The target was UniProt Q0ATU2, by its sequence a protein subunit of bacterial ribonuclease P. The binder was an antibody Fv, numbered here sequentially along each chain.

Target sequence: MLDKKARIRTSREYRNVFEKGKRLSGRFLIIYYVENALDNNRFGFITNKKIGMAVIRNRIKRQLRAIVREYQGQVKNKHDIVLVARAGIGKSSFEGMEKDYIAIMKKAGLFARNANKID

Starting design: VH: QVQLVQSGAEVKKPGASVKVSCKASGYTFTSWDINWVRQATGQGLEWMGWMNPYSGNTGYAQKFQGRVTMTRNTSISTAYMELSSLRSEDTAVYYCARDLSYYETSYFDYWGQGTTVTVSS VL: QSVLTQPPSVSAAPGQKVTISCSGSSSNIGDNYVSWYQQLPGTAPKLLIYDNDKRPSGIPDRFSGSKSGTSATLGITGLQTGDEADYYCGTWDSSLSAEYVFGGGTKLTVL

Computed backbone of the complex, before any changes:
């Protein structure tokens, strides 16, 4: 479960990421991300009714939280990151969502790199 | 055809260091973490840490923090584990094993053959 | 003492079924996927079950896994003498600075 301080909580915080952040699209997910002034990362999750009924949207949101929690220790600090579920995500598996998340996060350069250990 | 091939057996004295290598083939080396697991004779498996070959980042078990260093050379698809200040209790078989760096981090699907390290006076 | 608790040994006759338990906590088995490993005598461990209940290619369907709450179970049916091995459960544990933990291992004897 994500720590309380690692959550984007307010409309203002979400709007900041959407307005000032970078955007990358994957197969099932879109991420928006921006540097923050904190010592930690914060994550937000958006599902809309195009995905399906509320039960399906809540399941997807829980699955995305589990994925983010699994890899949060590998994410570069000081970022606000919003995951937006695309309409086709309801037909994906947990593993499909997870692979998509990892691919997007790599492409965004958000997984931690040791700046002094580049091969 | 994924393979992890480890360096040969080592005999060391107490206080020395050992560096075990693990050469990967048959897959994209930088897409999979390398973990190190050891097993003393007649004992269970003991996880030592992970190393991400893409970034070079590591996570060590608390027990080994300060004595273990995990590194890699991506140009030859090789991971290394160095354990310092060796004691007789470090006598074990040392395995490298891969997991998916950014996916299901709960399992190790391919293992090296193991490297026996013997620490004796 | 292992963070994940397994019985030290189990035994059964050829053709029979055994189960091997793995007991943990909410910070490990409860929140994370469980894997099982088989270690035949003198060999490296081999992945047997991943993601609680999935088999890698080449593992026969007489091996099964399940998870309920903070416990996981490995099931082996149609026991063969070649199944005589040590079996380990494993998972991540977030209460130990995100360390991977193994169970203490279970020796299976086929009598």

The site spanned helical residues such as R15, E19, K49, K50 and K91, strand residues including R23, S25 and Y32, and loops bearing F28, N48 and R86. All structures and effects on binding described here were computed, and none was measured in a laboratory. Each mutant was built on and compared with the reference, the best design up to that point.

## Mutant 1

Heavy-chain W32Y/Y103W exchanged aromatic residues in CDR-H1 and CDR-H3. The starting design could not be placed reliably on the target, so the old contacts were unknown. Predicted affinity stood level with that of the reference, and equally poor. The mutant's placement was also uncertain, and it was dropped.

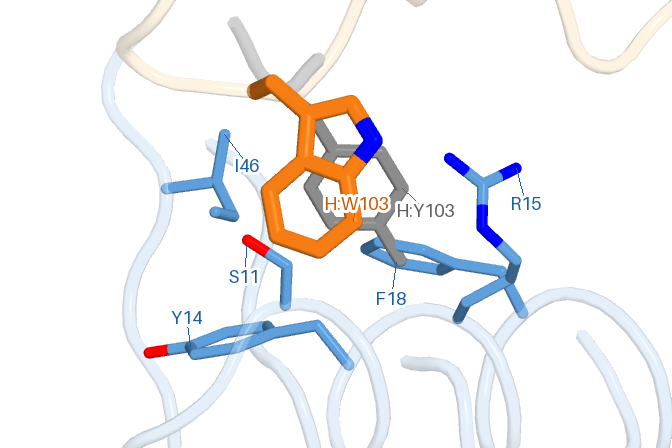
Heavy-chain Y103W near target Y14, R15 and F18, with the old binder laid onto the new pose, the old side chain gray, the new one orange and target residues blue. In every panel, a dashed line is a polar contact in that particular model; some don't hold up in repeat predictions, and the text doesn't count them.

## Mutant 2

Heavy-chain W32Y/S101A shrank an aromatic side chain and removed a CDR-H3 hydroxyl, again at positions without known contacts. The modelled complex was just as poor as before. No dependable binding orientation emerged, and the starting design remained the reference.

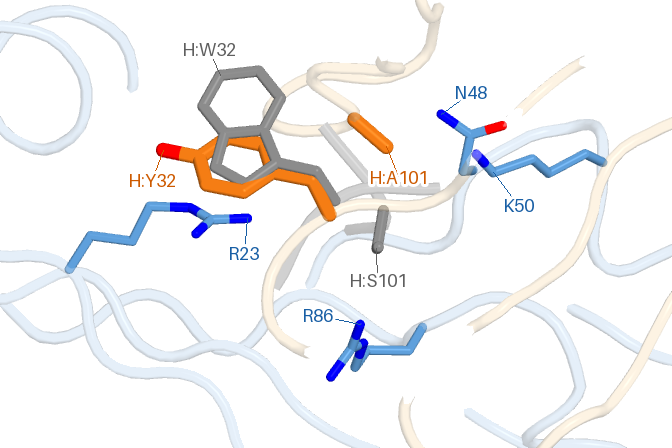
Heavy-chain W32Y/S101A near target R23, N48, K50 and R86, with the old binder laid onto the new pose.

## Mutant 3

Heavy-chain S31G/N57Y altered CDR-H1 and CDR-H2, where the original contacts were likewise unknown. The pair produced a large gain in predicted binding and became the reference.

The backbone of heavy-chain G31 hydrogen-bonded to target R23 and S25, while heavy-chain Y57 lay against target F28, G88 and K91. The ring probably supplied a packing surface that asparagine lacked, and glycine may have eased the fit against the strand. Their contributions were not separated.

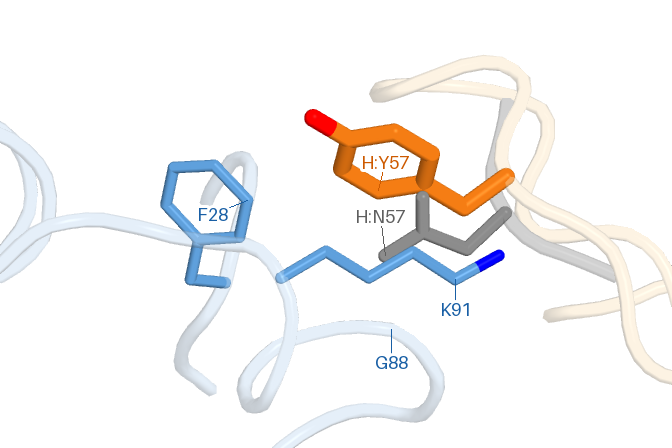
Heavy-chain N57Y near target F28, G88 and K91, with the old binder laid onto the new pose.

## Mutant 4

Heavy-chain G31S/W32Y/Y57D replaced the glycine bonded to target R23 and S25, the tryptophan resting on R23, and the tyrosine against F28, G88 and K91. Predicted affinity stood far below that of the reference, which was retained.

Heavy-chain S31 and Y32 kept their predecessors' contacts, but D57 touched only target G88, and heavy-chain Y102 lost its hydrogen bond to target E19. Aspartate's short reach was a plausible cause, though the other substitutions could have contributed.

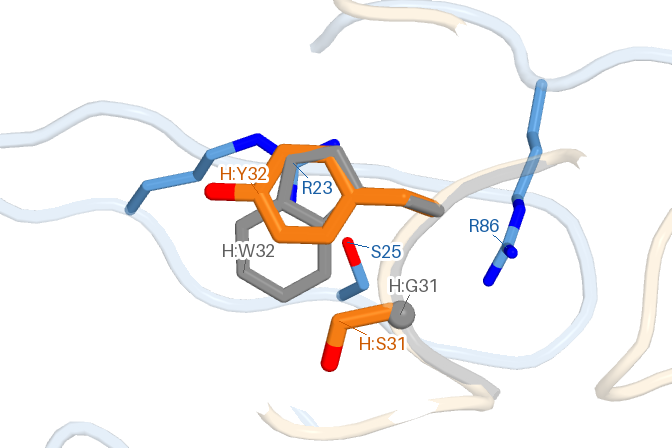
Heavy-chain G31S/W32Y beside target R23, S25 and R86.

## Mutant 5

Heavy-chain W32Y/L100Y/S106G changed the tryptophan on target R23, a leucine grazing target R23 and Y32, and a serine hydrogen-bonded to target K50. The modelled complex was much less stable, and the mutant was discarded.

Heavy-chain Y100 gained a hydrogen bond to target Y32, but heavy-chain G106 made no lasting contact. Elsewhere in that chain, Y102 lost its bond to target E19, Y103 left target R15, and N52 traded packing on target R86 for a hydrogen bond. Glycine may have loosened CDR-H3, or the larger ring may have displaced it.

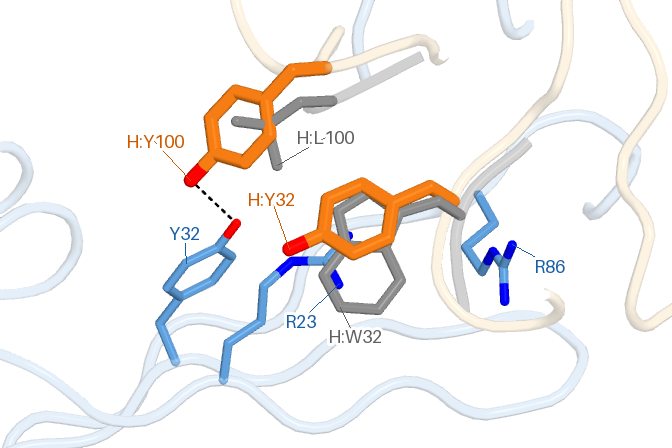
Heavy-chain W32Y/L100Y beside target R23, Y32 and R86.

## Mutant 6

Heavy-chain W32Y/L100Y/Y110V changed the same tryptophan and leucine near target R23, plus a tyrosine with no persistent contact. It produced a slight gain in predicted binding, and all three substitutions were carried forward.

Heavy-chain Y32 stayed on target R23, and Y100 only brushed target Y32. Heavy-chain Y102 gained packing on target R15 and T105 a backbone hydrogen bond to target N48, while heavy-chain W50 and T58 lost contact with target G88 and K91, respectively. The contrast with mutant 5 suggested that S106G had been the liability there, although position 110 also differed.

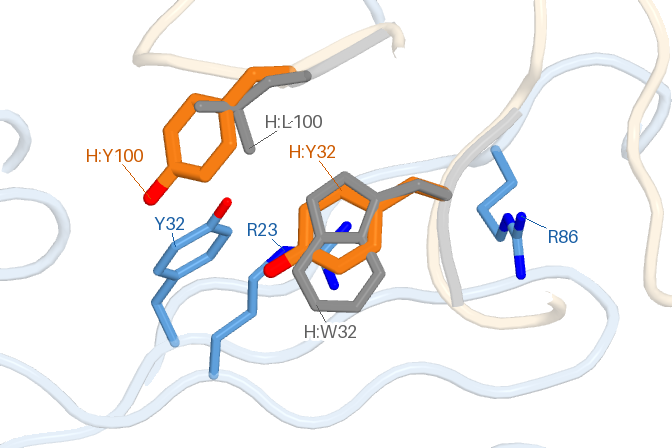
Heavy-chain W32Y/L100Y with target R23, Y32 and R86.

## Mutant 7

Light-chain N32T/D53N/L96P altered all three light-chain CDRs. Of the old residues only N32 reached the target, grazing K49. Predicted affinity stood about level with that of the reference, which stayed.

Light-chain T32 packed against target K49, and P96 brushed target M53. Losses elsewhere, including backbone hydrogen bonds to target N48 and K49, may have offset this.

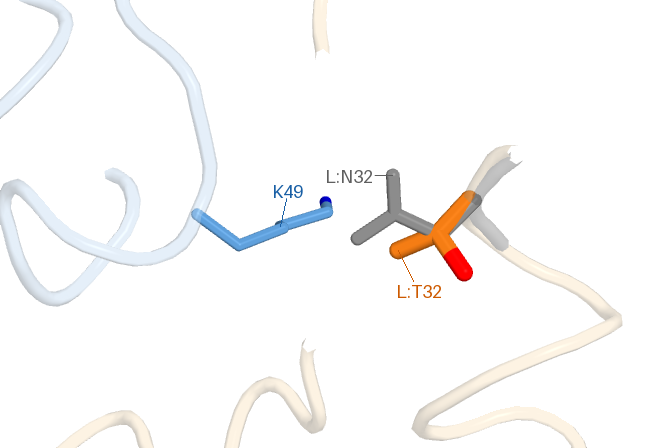
Light-chain N32T beside target K49.

## Mutant 8

Heavy-chain E104Q/V110Y neutralized a glutamate in faint contact with target I46 and N48 and restored tyrosine at a noncontacting position. The modelled complex was about equally stable, and neither substitution was kept.

Heavy-chain Q104 settled against target I46, but neighboring T105 lost its bond to target N48. The charge at heavy-chain 104 appeared to matter little.

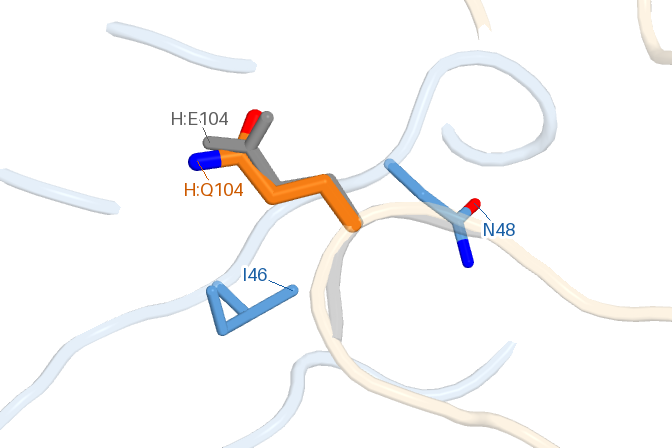
Heavy-chain E104Q beside target I46 and N48.

## Mutant 9

Heavy-chain Y103M/T105W came with light-chain W92E. The tyrosine had nestled among target S11, Y14, R15 and I46, the threonine's backbone had bonded to N48, and the tryptophan had covered K50. The substitutions produced a large loss in predicted binding and were rejected.

The antibody could no longer be placed reliably. Removing either aromatic contact, or crowding CDR-H3 with tryptophan, could have been responsible.

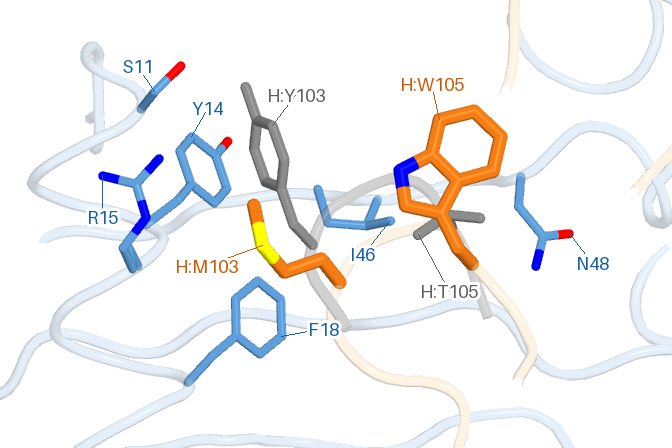
Heavy-chain Y103M/T105W near target Y14, R15, I46 and N48.

## Mutant 10

Heavy-chain V110Y, at a position without steady contact, was paired with light-chain D31T. The aspartate had held target K49 through packing, a salt bridge and a backbone hydrogen bond. Expected affinity stood roughly level with that of the reference, which was kept.

Light-chain T31 retained the backbone bond and replaced the salt bridge with a hydrogen bond, suggesting that a neutral polar partner sufficed here. Heavy-chain T105 again lost its bond to target N48.

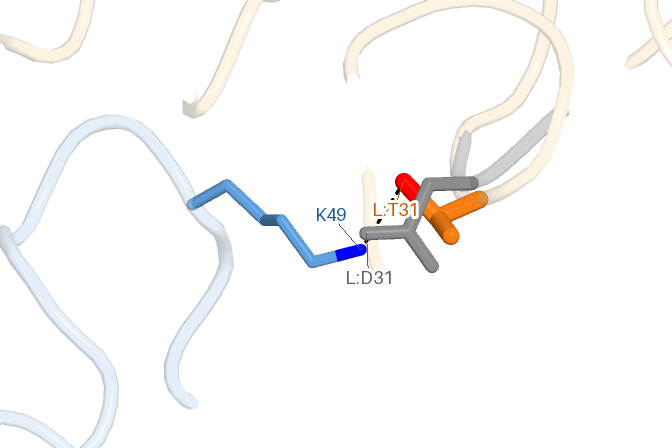
Light-chain D31T beside target K49.

## Mutant 11

Heavy-chain S101D was combined with light-chain S94D/L96P. The backbone of S101 had bonded to target Y32, S94 had rested on target K49, and L96 had made no steady contact. The modelled complex was more stable, and this mutant became the reference.

Heavy-chain D101 kept the backbone bond, packed against target I30 and V84, hydrogen-bonded to N48 and formed a salt bridge with K50. Light-chain D94 formed salt bridges with target K49 and R57, while P96 merely skimmed target M53. Heavy-chain W50 regained target G88, and light-chain D31 lost its backbone bond to target K49. Pairing carboxylates with this basic patch probably explained the gain, though neither aspartate was tested alone.

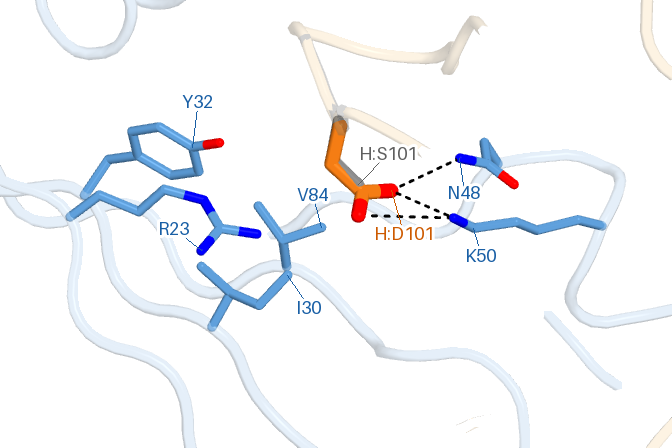
Heavy-chain S101D among target I30, Y32, N48, K50 and V84.

## Mutant 12

Heavy-chain S55A/Y57E came with light-chain S95E. S55 had grazed target R27, Y57 had lain against target F28, G88 and K91, and S95 had lacked a steady partner. The set produced essentially no net change in predicted binding and was not adopted.

Heavy-chain E57 exchanged the ring's packing for a salt bridge with target K91, and A55 packed against target R27. Light-chain D94 and, faintly, E95 met target M53, while heavy-chain S106 bonded to target K50. Glutamate's extra length may have let it compensate where aspartate in mutant 4 could not.

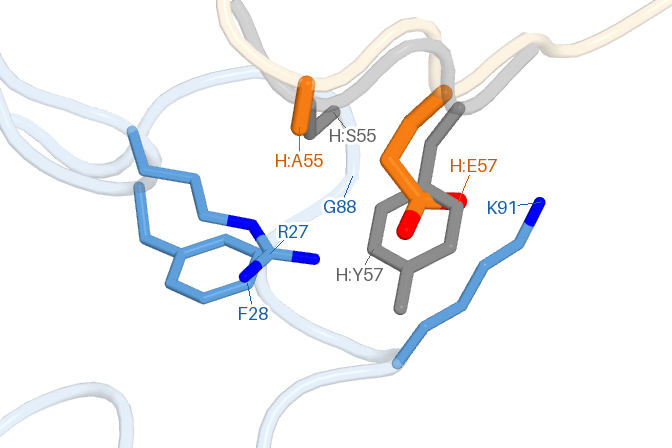
Heavy-chain S55A/Y57E near target R27, F28, G88 and K91.

## Mutant 13

Heavy-chain S55A joined light-chain N32T/D53N. The serine had brushed target R27, the asparagine had packed against target K49, and the aspartate had no regular contact. Computed affinity stood about level with that of the reference, which remained.

Heavy-chain A55 and light-chain T32 packed against target R27 and K49, respectively, and CDR-H3 added contacts with target R23, I46 and K50. The contacts did not explain why no gain followed.

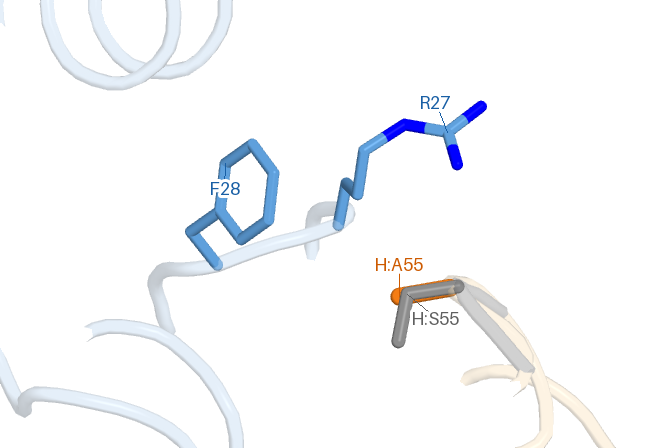
Heavy-chain S55A beside target R27 and F28.

## Mutant 14

Heavy-chain W50L/S55Y replaced the tryptophan lying on target A87 and G88 and the serine at the edge of target R27. The complex was predicted to be far less stable, and the pair was dropped.

No reliable placement survived. Leucine may have been too small to cover the target loop, or tyrosine too bulky beside R27.

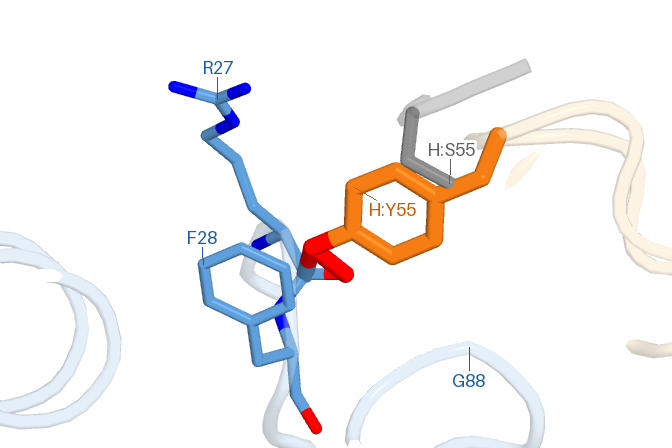
Heavy-chain S55Y near target R27, F28 and G88.

## Mutant 15

Heavy-chain S55A alone removed the hydroxyl from the serine grazing target R27. It produced no appreciable change in predicted binding and was not kept. Alanine again packed against R27, so that contact seemed to be worth little.

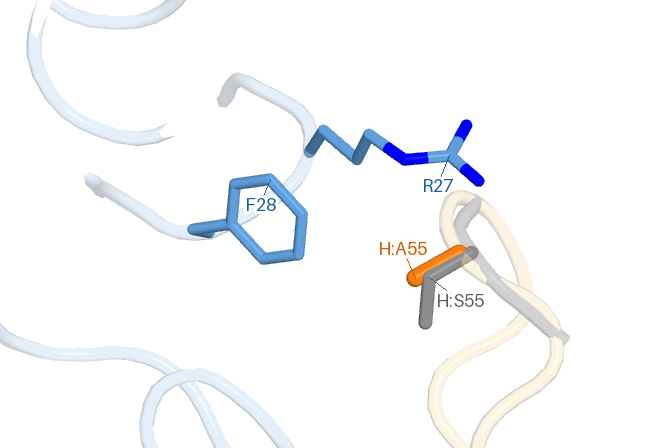
Heavy-chain S55A with target R27 and F28.

## The resulting design

Mutant 11 was the best overall, with a confidently modelled interface and far better predicted binding than the start. It carried heavy-chain S31G/W32Y/N57Y/L100Y/S101D/Y110V and light-chain S94D/L96P.

Final design: VH: QVQLVQSGAEVKKPGASVKVSCKASGYTFTGYDINWVRQATGQGLEWMGWMNPYSGYTGYAQKFQGRVTMTRNTSISTAYMELSSLRSEDTAVYYCARDYDYYETSYFDVWGQGTTVTVSS VL: QSVLTQPPSVSAAPGQKVTISCSGSSSNIGDNYVSWYQQLPGTAPKLLIYDNDKRPSGIPDRFSGSKSGTSATLGITGLQTGDEADYYCGTWDDSPSAEYVFGGGTKLTVL

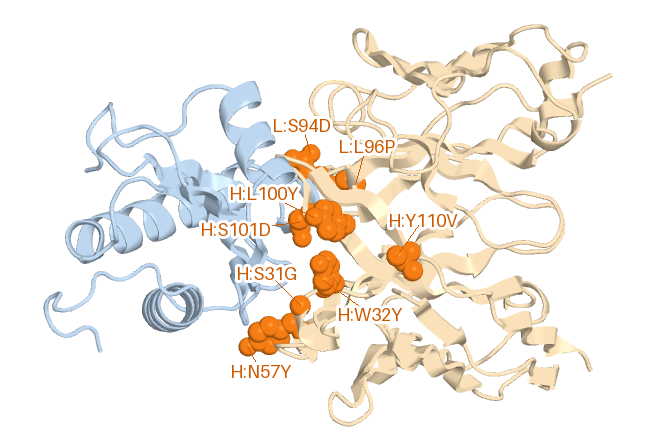
The whole final complex, with the target pale blue, the binder pale orange and side chains that differ from the start as orange spheres.

The predictions favored acidic side chains placed within reach of the target's basic residues. Heavy-chain D99 and D101 paired with target K50, and heavy-chain D33 with target R86. Light-chain D31 and D94 met target K49, with D94 also reaching target R57, and light-chain D51 met target R15.

They also favored aromatic packing: heavy-chain Y102 and Y103 on the helix around target R15, heavy-chain W50 and Y57 around target G88, and light-chain W92 on target K49 and K50. Heavy-chain 57 appeared to need enough length to reach target K91, as tyrosine or glutamate, while heavy-chain G31 held target R23 and S25 through its backbone.

Modest substitutions at heavy-chain 55 and 104 and light-chain 31, 32 and 53 made little predicted difference. On the evidence of combined substitutions only, the predictions argued against a short side chain at heavy-chain 57, glycine at 106, bulky rings at 55 or 105, and giving up the aromatics at heavy-chain 50 and 103 or light-chain 92.